# Binding a Knr4/Smi1-like domain with a helical minibinder

This site on a bacterial Knr4/Smi1-like domain-containing protein posed a mixed chemical problem. Hydrophobic side chains from its helices and strands lay beside loops with exposed backbone, so a partner had to cover greasy surface while compensating any polar groups it shielded from water.

The target sequence was: MEEWEPISFNELSDEIQKSEPDLSEELSNFWQSIKIDPIKWSEKDYGDEGGGFWVVALCGDKIIWYNDIEEGFNISNYNKLGEIKDYCCNQDELSWAVEKLFNFIKFGESLIQRTRT

The starting binder, 67 residues in three helices, was: MTEKEELLVILIAILIKNIEKLEEYAKEVPKQKKHLENLKKLAKKYMKEFDSKEDELIEAIKERLKQ

Predicted complex (target, then binder):
Amino acid sequence: MEEWEPISFNELSDEIQKSEPDLSEELSNFWQSIKIDPIKWSEKDYGDEGGGFWVVALCGDKIIWYNDIEEGFNISNYNKLGEIKDYCCNQDELSWAVEKLFNFIKFGESLIQRTRT
Amino acid sequence: MTEKEELLVILIAILIKNIEKLEEYAKEVPKQKKHLENLKKLAKKYMKEFDSKEDELIEAIKERLKQ
């Protein structure tokens, strides 16, 4: 019998608020430009366990979402609003994910994602 | 342009693209409409910070949007 339960909206909000003070002024401005009101999107491989995963940011064809199975923020592509294309299992705090996406956009750096299950 | 101005160009370009996408999303998920309005206010705020070189700013933003 599984002991795991999906993260609540309030618990997610706490995870976000915990990490926001770690953002530099530059990264905070970027975060304000991409964040959305959190909403669950479907994900084919593991999303059904918790009724989807919380998406917290939208930037072009990229999203930041919280993997509440692995307990971390992740960056993925999407083709269709409401569906996460690529499952990732990073355990990053929000500030780390925001910085990764910003560096990708600003400097053309590669996004390094963990995909092992 | 200064480094501050370059950052503002990047942020404004990101906001323009995200506003376009969020307008599409808000048609399907109406509660995102408040966030859409907040993004529009933020874009206006950043545009205002380029008081004296508006033409240069506009061209830099257009160039970034081609990407």

All structures and binding outcomes here were computed, and none was checked by experiment.

## The middle of helix 1 and the face of helix 2

The first variant was Asn18Leu, and the predicted verdict was a large loss. Binder Asn18, midway along helix 1, had hydrogen-bonded to the backbone of target Ser33, Leu58 and Gly60. With leucine, the binder could not be placed reliably. Leucine is similar in size but lacks the amide, so the missing hydrogen bonds were the likely cause.

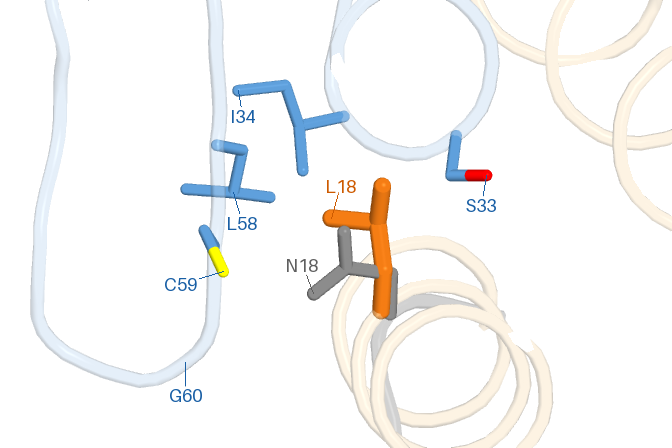
Asn18Leu laid onto the earlier pose, with the old side chain gray, the new one orange and target residues, including Ser33, Leu58 and Gly60, blue. Only one of the repeated predictions is pictured each time, with dashes for its possible hydrogen bonds; some don't hold up in repeat predictions, and the text doesn't count them.

Leu42Arg was tried next, and modelled binding held steady. On binder helix 2, leucine and arginine both rested against target Gln32, the aliphatic stem of arginine presumably standing in for the leucine. The mutation was not kept.

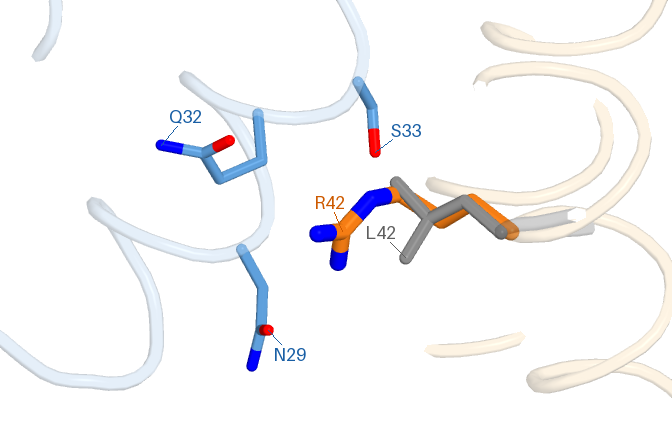
Leu42Arg beside target Asn29, Gln32 and Ser33.

The model estimated that Asn18Tyr greatly diminished binding. No dependable pose emerged, and a long, rigid phenol probably could not reproduce the close approach of the binder's amide to the target backbone.

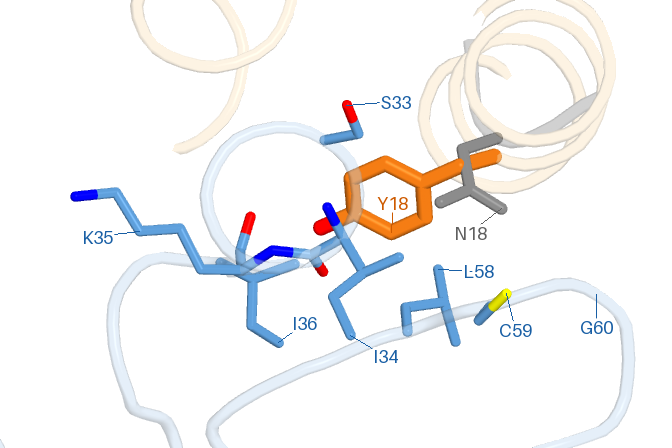
Asn18Tyr laid onto the earlier pose, near target Ser33, Ile36, Leu58 and Gly60.

As for Gln32Ser, the binder was predicted to end up binding much worse. Binder Gln32, near the start of helix 2, had hydrogen-bonded to the backbone of target Asp37, whereas the variant found no convincing placement. Serine was perhaps too short to reach the target from there.

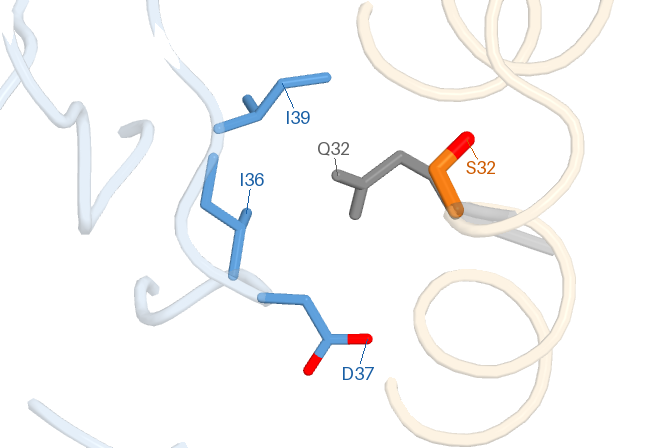
Gln32Ser with target Ile36, Asp37 and Ile39.

## Along helix 1 and into the loop

Relative to the best design so far, still the starting one, Leu11Thr did not appreciably alter the computed association. Binder Leu11 had lain against target Asn29 and Phe30, and threonine kept only Asn29. Elsewhere, binder Ile14 picked up target Ile105, while binder Asn18 lost its bond to target Gly60. These shifts may have balanced out, and leucine stayed.

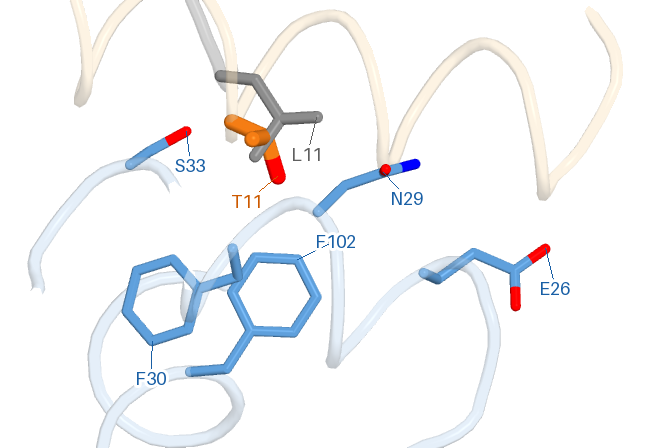
Leu11Thr facing target Asn29, Phe30 and Phe102.

The Asn18Asp form of the binder was predicted to grip the target less tightly. Aspartate touched target Leu58 and kept the backbone bond to Gly60, but lost those to Ser33 and Leu58. Binder Ile14 gained target Cys59, while binder Tyr25 stopped packing against target Trp41 and binder Tyr46 lost its bond to target Asn29. A carboxylate accepts hydrogen bonds but cannot donate them, which suggested that shape alone was not enough.

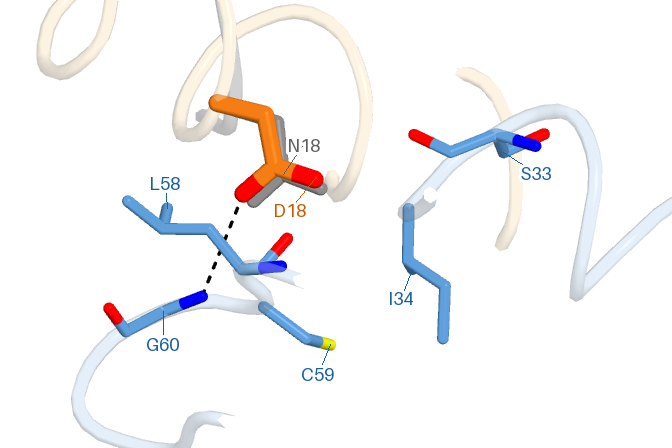
Asn18Asp among target Ser33, Leu58 and Gly60.

For Leu11Phe, the computed verdict was a loss. Leucine had fitted against target Asn29 and Phe30, but with phenylalanine the binder's position became uncertain. Since the smaller threonine had been tolerated, crowding against the target helix was a plausible explanation.

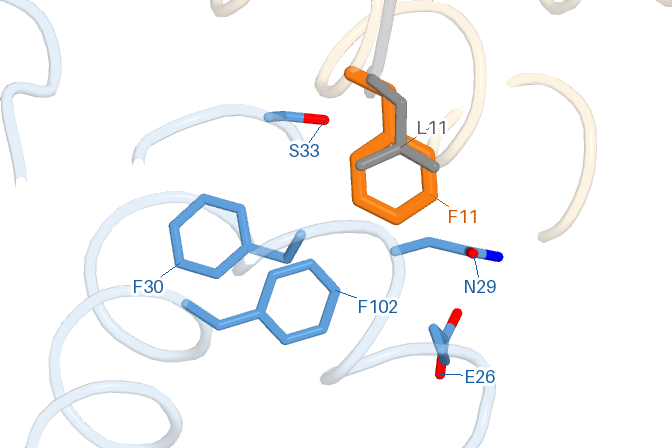
Leu11Phe near target Asn29, Phe30 and Ser33.

Val29Ile was tried, and modelled binding dropped. In the loop after binder helix 1, both side chains leaned on target Ile39, and the only other difference was an added contact between binder Ile14 and target Cys59. The contacts did not explain the loss.

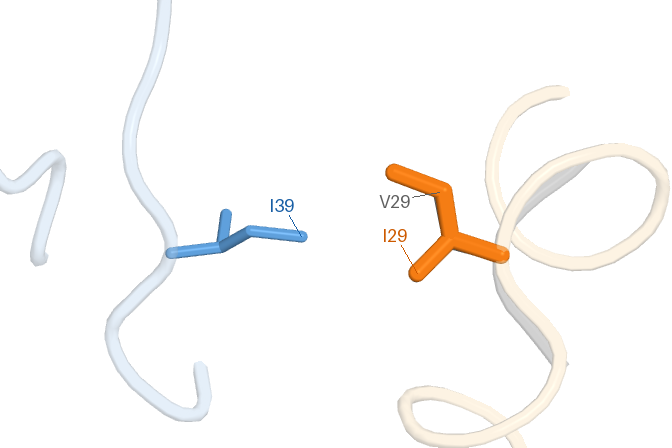
Val29Ile next to target Ile39.

## Helix 2 and the target stretch from Ser33 to Trp41

The model estimated that Leu39Phe boosted binding. Binder Leu39 had only grazed target Gln32 and Ser33, whereas the ring settled against Ser33 and Ile34. On helix 1, binder Ile14 gained target Cys59 and Ile105, and binder Asn18 added packing against target Leu58, although the bond from binder Tyr46 to target Asn29 went. The larger side chain probably filled a gap. This variant became the best design so far.

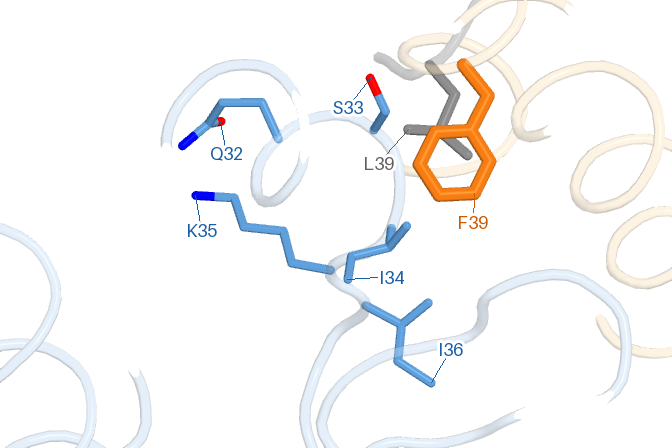
Leu39Phe against target Gln32, Ser33 and Ile34.

With Gln32His added, the binder ended up binding better in the prediction. Histidine gave up the backbone bond to target Asp37 and made only glancing contact with target Ile36, Ile39 and Trp41. Around it, binder Leu22, Lys31 and Phe39 gained target Leu81, Ile39 and Leu58, respectively. Meanwhile binder Asn18 lost its bond to target Ser33, and binder Tyr25 let go of target Trp41 altogether. The benefit may have come from this wider resettling, with histidine supplying bulk that serine had lacked. His32 was carried forward with Phe39.

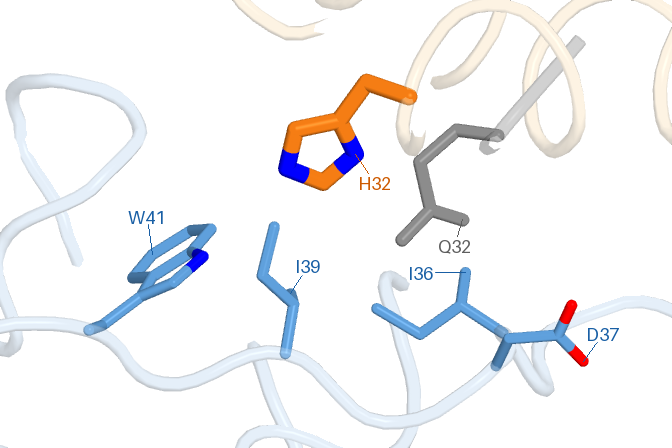
Gln32His with target Ile36, Asp37, Ile39 and Trp41.

Relative to that double mutant, His35Arg sharply weakened the predicted association. Binder His35 had sat against target Ile36 and hydrogen-bonded to the backbone of Asp37, and the variant gave no trustworthy complex. A compact ring could do both jobs at once, which the long, flexible arginine probably could not.

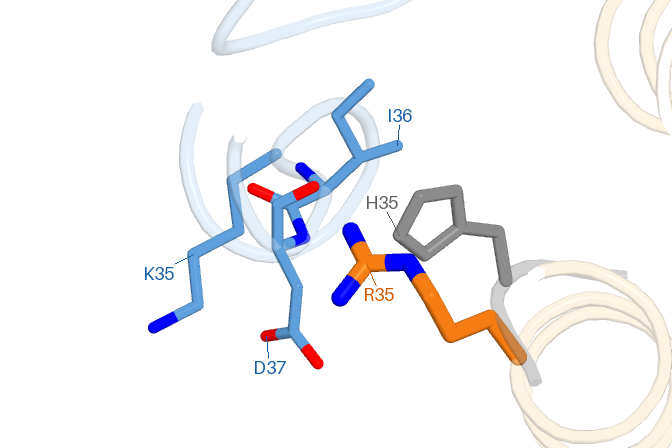
His35Arg laid onto the earlier pose, by target Lys35, Ile36 and Asp37.

The Phe39Tyr form was expected to grip about as tightly as the best design so far. Binder Phe39 had contacted target Ile34, Ile36 and Leu58. Tyrosine kept only Ile34 but added a hydrogen bond to its backbone, apparently an even trade. Phenylalanine was retained.

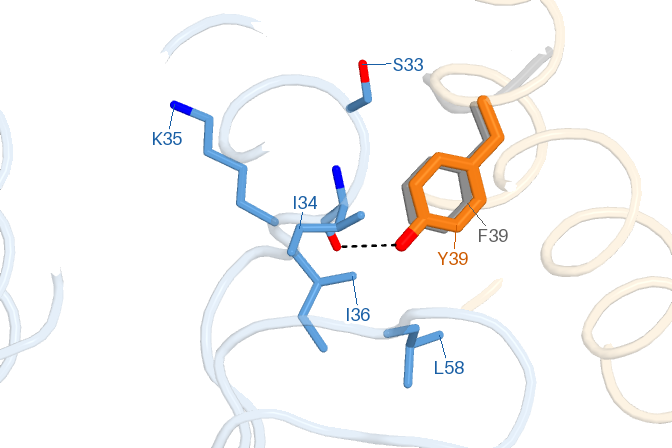
Phe39Tyr beside target Ile34, Ile36 and Leu58.

## Helix 1 over target Leu58, Gly60 and Leu81

Asn18His came next, and the predicted verdict was a large loss. In the best design so far, binder Asn18 bonded to the backbone of target Leu58 and Gly60 and nestled against Leu58. Histidine left the docking unresolved. Although it can both donate and accept hydrogen bonds, its ring presumably had the wrong size and geometry for these partners.

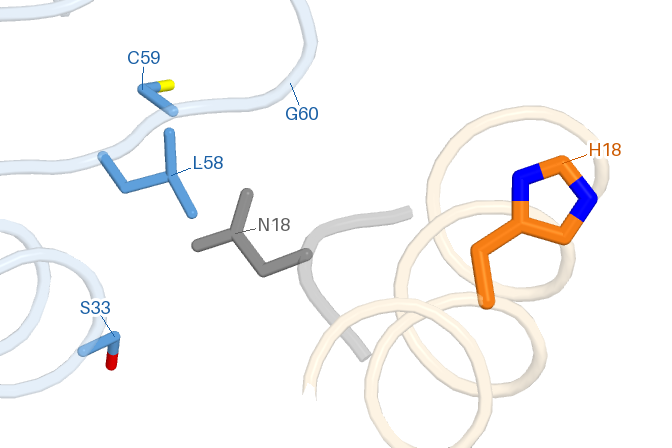
Asn18His laid onto the earlier pose, near target Leu58, Cys59 and Gly60.

When Asn18Ile was tried, modelled binding fell steeply. Again no reliable arrangement appeared. Like leucine, isoleucine offered no polar group to the target backbone, and its branch near the binder's main chain may have added crowding.

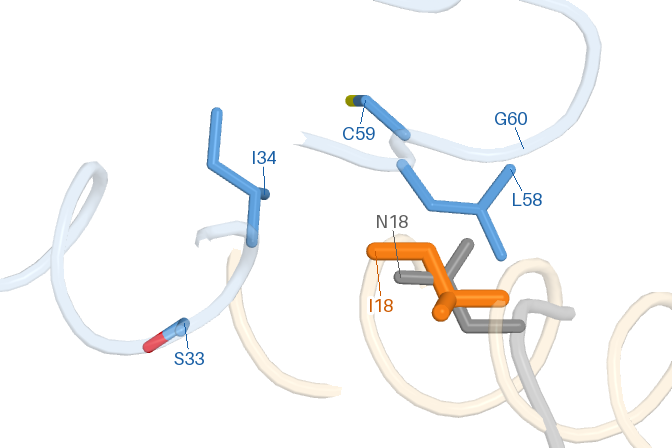
Asn18Ile laid onto the earlier pose, near target Ser33, Leu58 and Gly60.

The model estimated that Asn18Trp severely diminished binding. The binder took a different pose, with the indole against target Phe30, Ile34, Cys59 and Ile105 and hydrogen-bonded to Ser33. The bonds to target Leu58 and Gly60 were gone. The ring seemed too large for the original arrangement, and its new contacts evidently did not compensate.

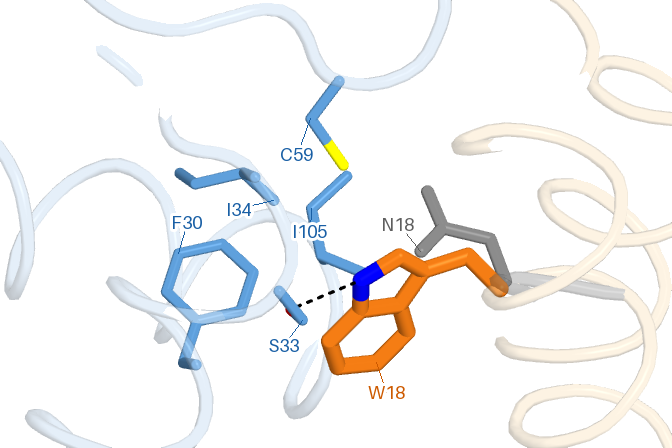
Asn18Trp with the old binder laid onto the new pose, among target Phe30, Ser33, Ile34, Cys59 and Ile105.

As for Tyr25Met, the binder ended up with better predicted binding. Binder Tyr25, late in helix 1, had by then been touching only target Leu81, and methionine reached both Lys80 and Leu81. Binder His32 gained a hydrogen bond to target Trp41 and binder His35 gained contact with target Ile39, while binder Leu15 left target Ser33. The slimmer, flexible side chain may have followed the target loop more closely and made room for helix 2. The mutation was kept.

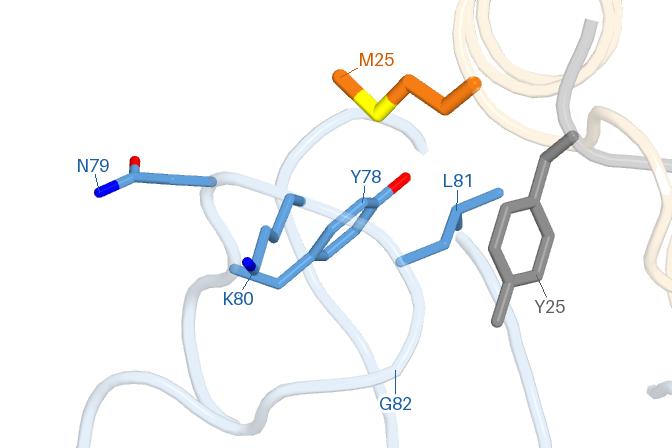
Tyr25Met alongside target Tyr78, Lys80 and Leu81.

## The interface as a whole

The best design overall was Tyr25Met + Gln32His + Leu39Phe, predicted to bind far better than the start and with a confidently modelled interface.

Its sequence was: MTEKEELLVILIAILIKNIEKLEEMAKEVPKHKKHLENFKKLAKKYMKEFDSKEDELIEAIKERLKQ

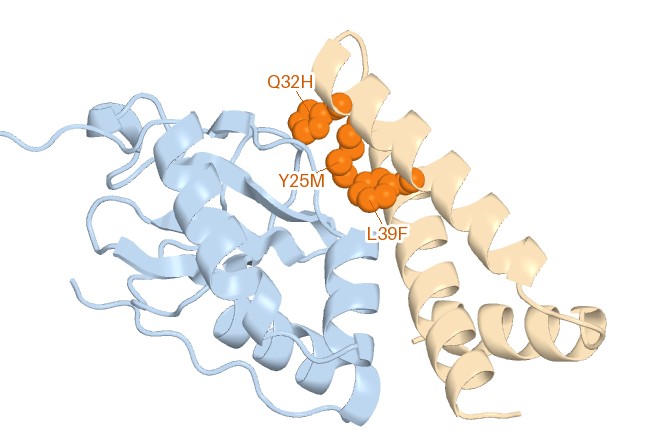
The final complex, with the target pale blue, the binder pale orange and the side chains of Tyr25Met + Gln32His + Leu39Phe as orange spheres.

The predictions favored compact polar anchors on the target backbone, surrounded by hydrophobic packing. The anchors were binder Asn18, bonded to target Leu58 and Gly60, and binder His35, bonded to target Asp37. Around them, the preferred binder residues were an aromatic Phe39 against target Ile34, Ile36 and Leu58, a flexible Met25 on target Lys80 and Leu81, and His32 reaching target Trp41. These gains came in succession, so the later ones may have depended on the earlier.

Binder Leu7, Ile14 and Leu22 extended the hydrophobic surface, and binder Lys21 and Lys34 formed salt bridges with target Asp61 and Asp37, though none of these was varied. Threonine at binder position 11, tyrosine at 39 and arginine at 42 were tolerated without benefit.

Above all, the predictions argued against replacing binder Asn18, where even aspartate fell short and hydrophobic or ring-bearing side chains did far worse. They also strongly disfavored a short serine at binder position 32 and a long arginine at 35, and, less severely, the extra bulk of phenylalanine at 11 or isoleucine at 29.